Mutating a nanobody against a bacterial nuclear transport factor 2 family protein

A tryptophan on a target helix lay at the heart of this site, with a tyrosine one turn away and a set of strands alongside. The target was a nuclear transport factor 2 family protein from a Xanthomonadales bacterium, and the binder was a nanobody. All structures and binding effects described here were computed, and none has been tested by experiment.

Target sequence: MWALLLTLLLVGCASTSPSSSGRSTGSTAAVVQGYEAAFNAHSPEQVGRWLHEELSWLAIDGDQVRVEARGRAAMLQWLHGYFAQLPDVRAQIETFHGDGRYVAVHECLSWRHEGQARQQCAHGTYEIDNGLIRRVWYWPVEG

Starting nanobody: QVQLQESGGGLVQPGGSLRLSCAASGTTSDFDIMGWYRQAPGKERELVASILSYFLKLYAESVEGRFTISRDNVKNTLYLQMNSLKPEDTAMYYCRDILSDSWGQGTQVTVSS

Backbone model:
Amino acid sequence: MWALLLTLLLVGCASTSPSSSGRSTGSTAAVVQGYEAAFNAHSPEQVGRWLHEELSWLAIDGDQVRVEARGRAAMLQWLHGYFAQLPDVRAQIETFHGDGRYVAVHECLSWRHEGQARQQCAHGTYEIDNGLIRRVWYWPVEG
Amino acid sequence: QVQLQESGGGLVQPGGSLRLSCAASGTTSDFDIMGWYRQAPGKERELVASILSYFLKLYAESVEGRFTISRDNVKNTLYLQMNSLKPEDTAMYYCRDILSDSWGQGTQVTVSS
Repeated sequence: MWALLLTLLLVGCASTSPSSSGRSTGSTAAVVQGYEAAFNAHSPEQVGRWLHEELSWLAIDGDQVRVEARGRAAMLQWLHGYFAQLPDVRAQIETFHGDGRYVAVHECLSWRHEGQARQQCAHGTYEIDNGLIRRVWYWPVEG
Repeated sequence: QVQLQESGGGLVQPGGSLRLSCAASGTTSDFDIMGWYRQAPGKERELVASILSYFLKLYAESVEGRFTISRDNVKNTLYLQMNSLKPEDTAMYYCRDILSDSWGQGTQVTVSS
């Protein structure tokens, strides 16, 4: 039965369209958007509703993978300290090239420091498991 | 019971460099948000630099471009590389672990000719 669907090559040609290269709108993107809204509310409790219990928050630096938080509870504790240091921080997370499990992101953080606007942006990938963030990888901030 | 011990302070001429170290023990998290603060006589303690994540560092405007905060996670040690030192950098420098609100006892930095 799946072989008959594969013989419909017209579907394959449509799937090569570059129109899918824009902002992702799949279910994995919706999870990231929910996380973004909770982050911007500065509520670790609301953020926790989007996190898998066994969450890993990871930084990629060349060949090394470093853990910033292991588990939902550790992430919430880290966020408390994070918001205390950046009480006006906002995230803007653009999602693209998502599938049912992974979604690539470009995340910008904005804040004010001594009256001046600051921004840092980075590439990342979110892994979604049953509507919850299971893992996040971030590369170094753009320079 | 996080314990922090600073070292590396001293007397230096304007334009000189110092590297401060903060050895941490008793931490239980995979990543601690840590920072350097300073207090000059008669002034309030102020943030100098902090590390919020592996890639996110904050600097006071007065030290940006001259000071670099870094961390060795194997040694559990926070560093502050201070270059192009100015007399206004003279202060007691303190290490802080933000999650536990723990402070070291401080190390004196004096910049004078």

Numbering runs sequentially along each chain, without an antibody scheme. In the starting model, binder Ile33 rested against the target's helical Trp78, Gly81 and Tyr82, while CDR2 stretched from that helix across the strands. Each mutant was made from the best design so far, the incumbent, and compared with it.

The first mutant combined Ser53→Gly in CDR2 with Ile98→Gly in CDR3, and predicted affinity fell sharply. Ser53 had only grazed target Glu68 and Trp78, while Ile98 had leaned on target Gln85. No reliable binding arrangement emerged, so any explanation is tentative, but glycine removes side-chain contact and loosens loops.

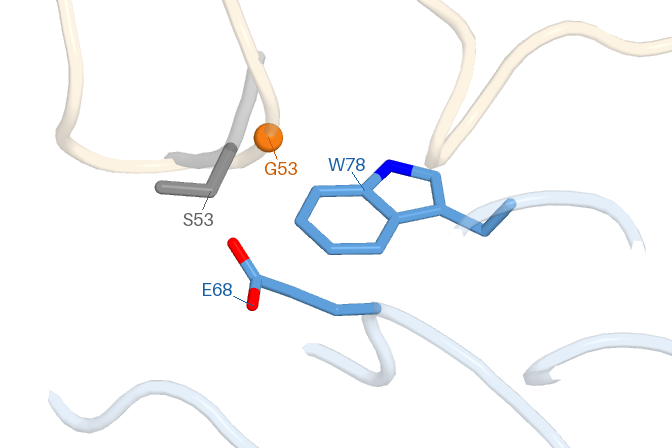
Ser53→Gly near target Glu68 and Trp78, with the old side chain gray, the new residue orange and target residues blue. The close-ups each come from a single predicted structure, whose polar contacts are dashed; the text goes by what most predictions agree on, which may be fewer bonds.

Asp30→Asn in CDR1 with Leu52→Gly in CDR2 also brought a steep fall in predicted affinity. Asp30 had formed a salt bridge with target Arg70, which neutral asparagine cannot do, and Leu52 had nestled against target Tyr82, Gln85 and Leu86. Either loss could have mattered, though the mutant's placement was too uncertain to tell.

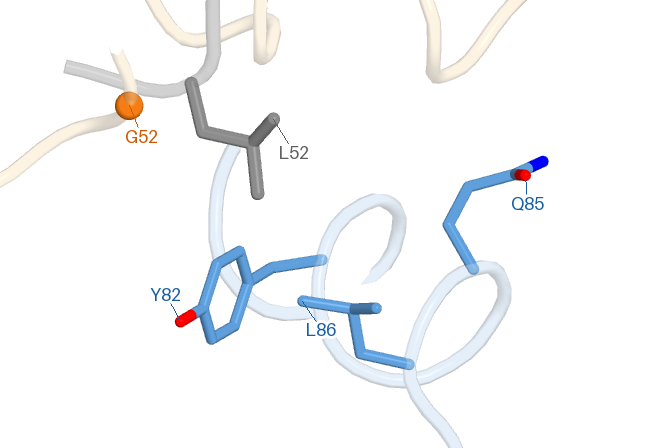
Leu52→Gly beside target Tyr82, Gln85 and Leu86.

With Ser53→Thr and Tyr54→Arg, both in CDR2, predicted affinity fell. Thr53 gained contact with target Trp78. However, Tyr54 had covered target Ala59, Arg66 and Glu68, with a backbone hydrogen bond to the last, whereas arginine kept only Arg66. Losing the ring and bringing two positive charges together plausibly explained the decline.

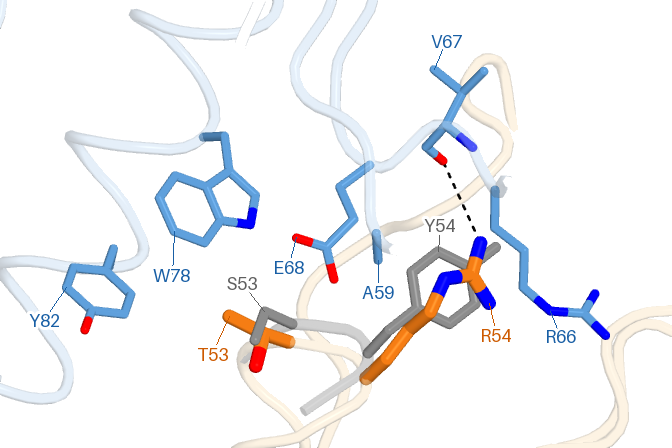
Tyr54→Arg and Ser53→Thr among target Ala59, Arg66, Glu68 and Trp78.

Pairing Ser29→Asp in CDR1 with Leu56→Ile in CDR2 lowered predicted affinity. Neither residue at 29 held a steady contact. Leu56 had sat against target Tyr82 and Trp111, but isoleucine, which branches nearer the backbone, only skimmed its surroundings. Binder Asp30 also exchanged its salt bridge for a hydrogen bond to the backbone of target Arg70.

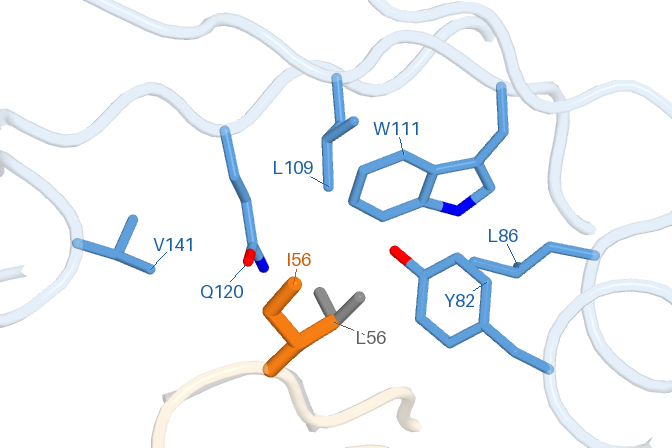
Leu56→Ile near target Tyr82, Trp111 and Gln120.

Leu58→Val in CDR2 and Leu99→Tyr in CDR3 left predicted affinity essentially unchanged. The shorter valine largely withdrew from target Leu86 and Trp111, while tyrosine reached target Gln77 and His80, improving on leucine's faint touch on the helix. Gain and loss may have cancelled, and the starting design remained the incumbent.

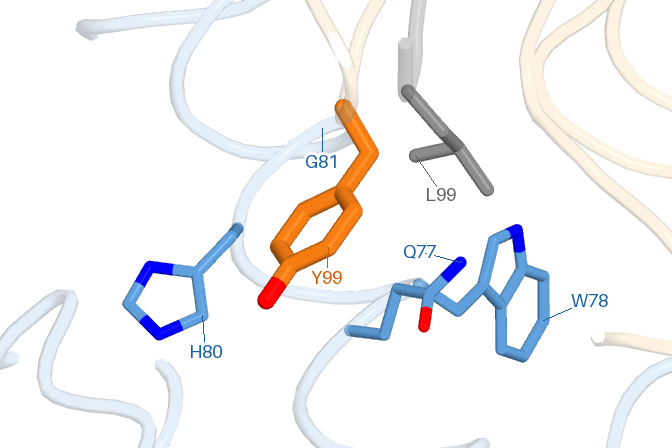
Leu99→Tyr beside target Gln77, Trp78 and His80.

Predicted affinity dropped far when Ile33→Tyr in CDR1 accompanied Lys57→Thr in CDR2. Position 57 made no lasting contact either way. Tyr33 kept target Trp78 and hydrogen-bonded to target Glu68, but gave up Gly81 and Tyr82. The salt bridge from binder Glu64 to target Arg118 also vanished, suggesting that the bulky ring disturbed the wider fit.

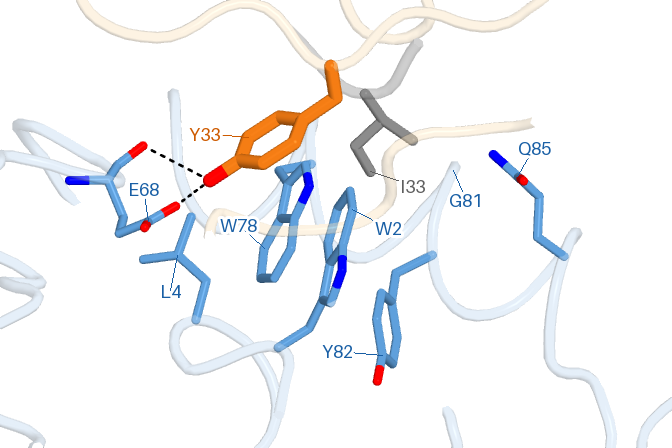
Ile33→Tyr among target Glu68, Trp78, Gly81 and Tyr82.

Ser53→Asp and Phe55→Val, both in CDR2, produced a large fall in predicted affinity. Phe55 had spanned target Ala59, Asp61, Tyr138, Trp139 and Pro140, a surface probably too broad for valine. Aspartate may also have been repelled by target Glu68, but without a trustworthy model of the complex both ideas remained conjecture.

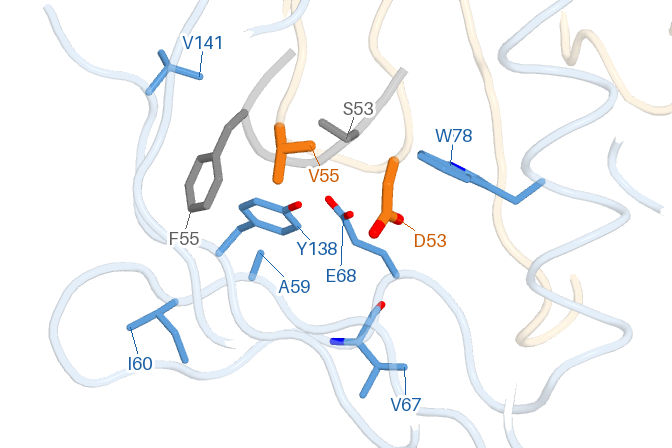
Phe55→Val and Ser53→Asp, laid onto the earlier design's pose, near target Ala59, Glu68, Trp78 and Tyr138.

For Leu52→Pro with Tyr54→Phe, predicted affinity fell heavily, and the nanobody could not be positioned with confidence. Leu52 had made a backbone hydrogen bond to target Trp78, and proline both lacks an amide hydrogen and constrains the chain. That seemed more disruptive than removing the hydroxyl of Tyr54, although the mutations were not separated.

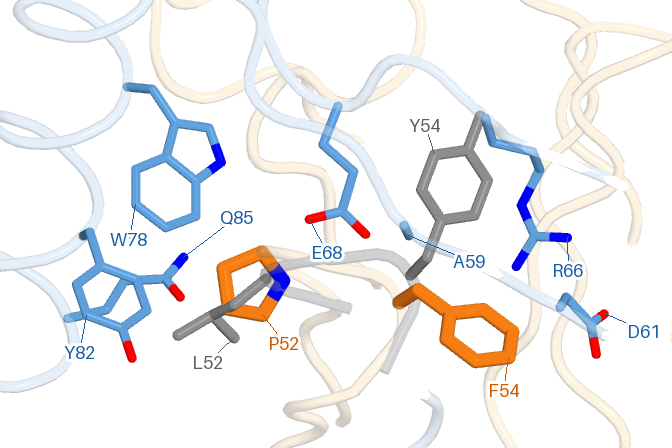
Tyr54→Phe and Leu52→Pro near target Arg66, Glu68, Trp78 and Tyr82.

Asp30→Leu together with Phe55→Leu sent predicted affinity far down. Leucine could not pair with the charge of target Arg70, and it offered no flat ring to the patch around target Trp139 and Pro140. The modelled complex was again unreliable, leaving the cost of each mutation unknown.

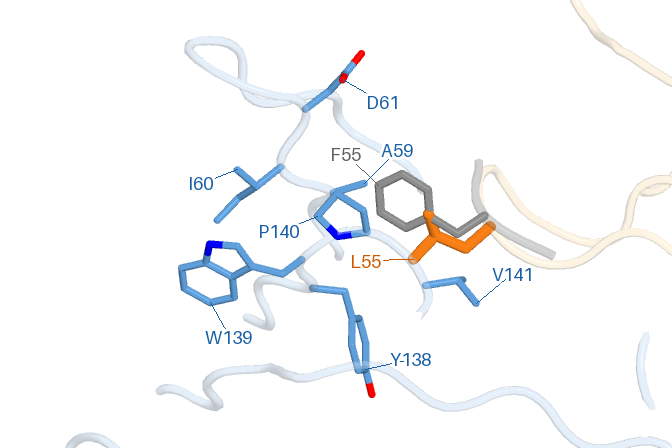
Phe55→Leu near target Ala59, Tyr138, Trp139 and Pro140.

Ser29→Ile and Asp32→Pro, both in CDR1, raised predicted affinity. Where serine had made no stable contact, Ile29 lay along target Ala74, Gln77 and Trp78, plausibly burying more of the helix. Position 32 still had no steady partner, but proline may have stiffened the loop, whose Asp30 and Phe31 gained hydrogen bonds to the backbone of target Arg70 and Glu68. This mutant became the incumbent.

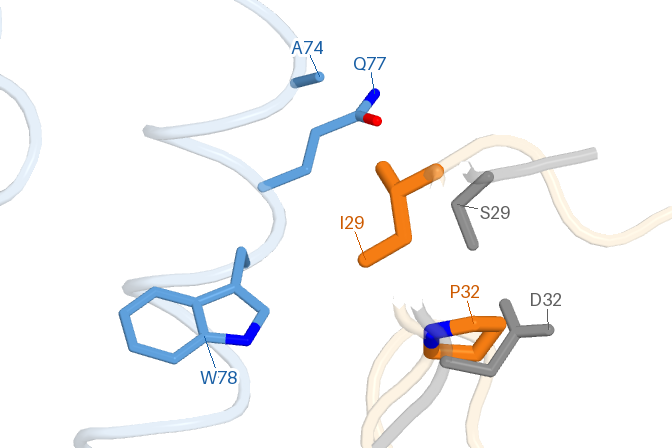
Ser29→Ile and Asp32→Pro with target Ala74, Gln77 and Trp78.

On this background, Leu58→Tyr with Leu99→Met reduced predicted affinity. Tyr58 kept target Leu86 and hydrogen-bonded to target His113 but left Trp111, while methionine simply preserved leucine's contact with target Gln77. Binder Ser50 lost its hydrogen bond to target Gln85, so the new bond apparently came at too high a price.

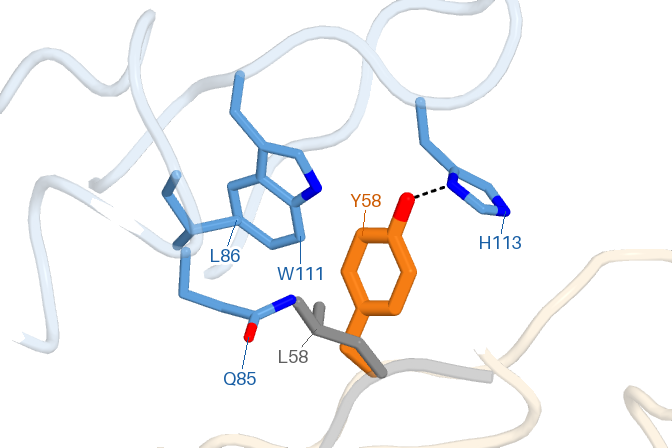
Leu58→Tyr among target Leu86, Trp111 and His113.

Phe55→Lys with Leu56→Ile caused a large drop in predicted affinity. Lysine abandoned target Ala59, Trp139 and Pro140, touching Val141 and making a backbone hydrogen bond to Gln120 instead. Ile56 retained target Tyr82 and Trp111 and added Leu86, so putting a charge in place of the ring was the likelier cause.

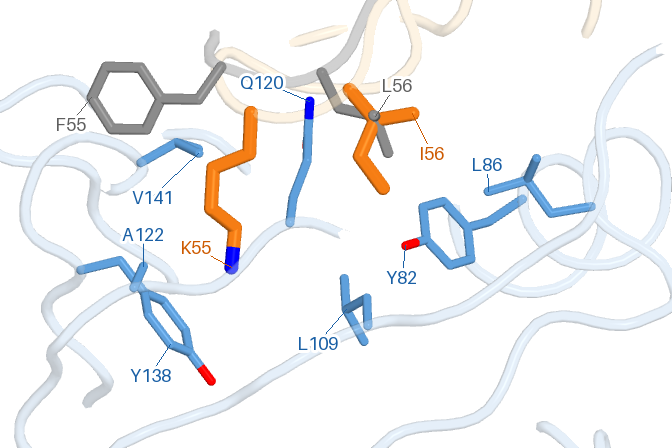
Phe55→Lys and Leu56→Ile near target Tyr82, Leu86, Gln120 and Val141.

Predicted affinity rose with Leu56→Ala and Leu99→Asn. Alanine gave up target Tyr82 and Trp111, but Asn99 replaced simple contact with target Gln77 by hydrogen bonds to the backbone of Gln77 and Trp78. Framework Tyr37 of the binder also gained a hydrogen bond to target Gln85. These polar links may have outweighed the lost packing, and both mutations entered the incumbent.

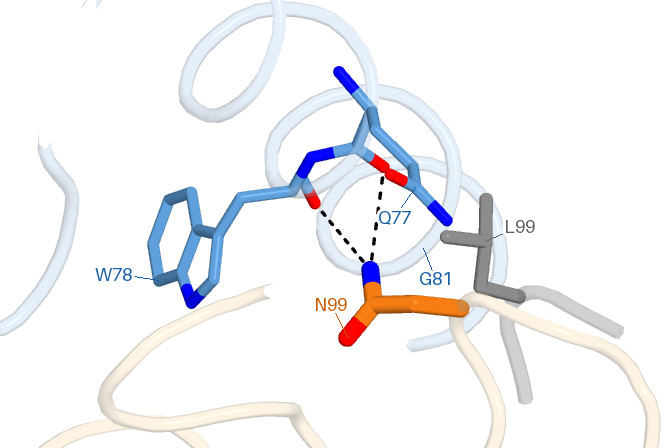
Leu99→Asn beside target Gln77, Trp78 and Gly81.

Ser50→Gln and Ser53→Asn, both in CDR2, held predicted affinity about level. Each kept the hydrogen bond its serine made in the incumbent, to target Gln85 and Tyr138 respectively. Gln50 added contact with Gln85, perhaps offset by binder Tyr37 losing its bond there. Neither mutation was kept.

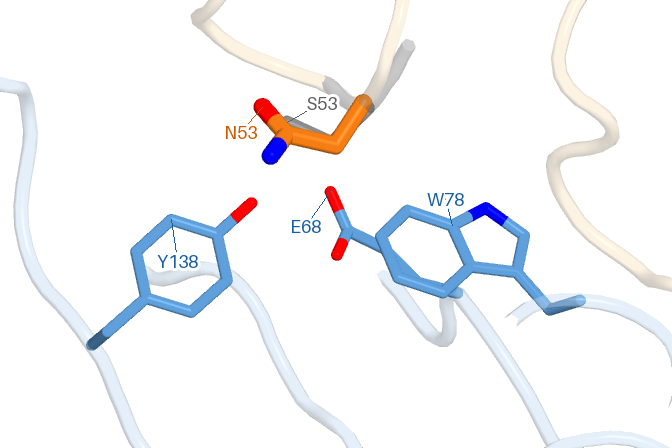
Ser53→Asn near target Glu68, Trp78 and Tyr138.

Combining Ser53→Thr with the reversion Ala56→Leu increased predicted affinity. Threonine traded the hydrogen bond to target Tyr138 for contact with Trp78, and leucine regained target Trp111. Both plausibly added nonpolar packing, and both were kept. Thr53 had appeared earlier beside Arg54, where its companion may have masked a benefit.

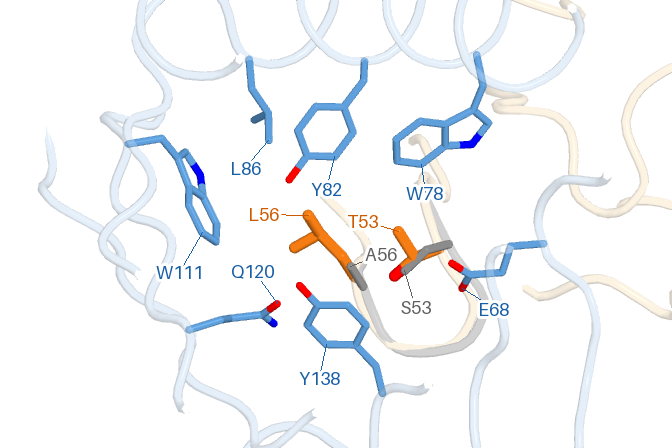
Ser53→Thr and Ala56→Leu with target Trp78, Trp111 and Tyr138.

That mutant was the best overall. It carried Ser29→Ile, Asp32→Pro, Ser53→Thr and Leu99→Asn, with a confidently modelled interface and predicted affinity far above that of the start.

Final nanobody: QVQLQESGGGLVQPGGSLRLSCAASGTTIDFPIMGWYRQAPGKERELVASILTYFLKLYAESVEGRFTISRDNVKNTLYLQMNSLKPEDTAMYYCRDINSDSWGQGTQVTVSS

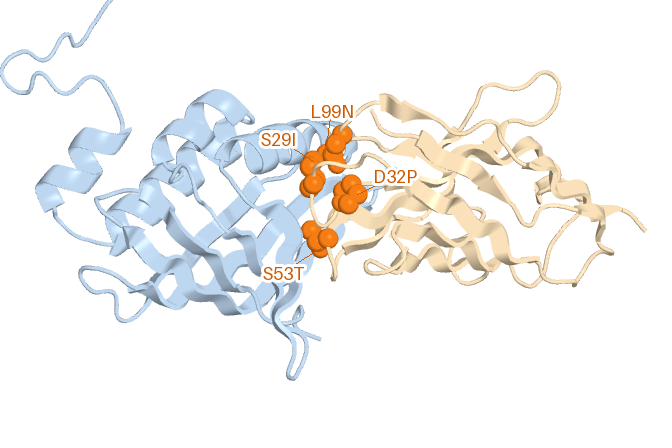
The final complex, with the target pale blue, the binder pale orange and side chains that differ from the start as orange spheres.

Because mutations came in pairs, individual preferences remained inferences. Around target Trp78 and its helix, the predictions favored compact nonpolar groups from binder Ile29, Ile33, Leu52 and Thr53, with Pro32 in the loop and Asn99 bonding to the helix backbone. Across the strands and adjoining loop, they favored aromatic rings at binder 54 and 55, leucines at 56 and 58 against target Trp111, and an acidic residue at 30 facing target Arg70. They disfavored mutants with glycine or proline at 52, tyrosine at 33, arginine at 54, or a nonaromatic residue at 55, and new hydrogen bonds did not reliably repay lost packing.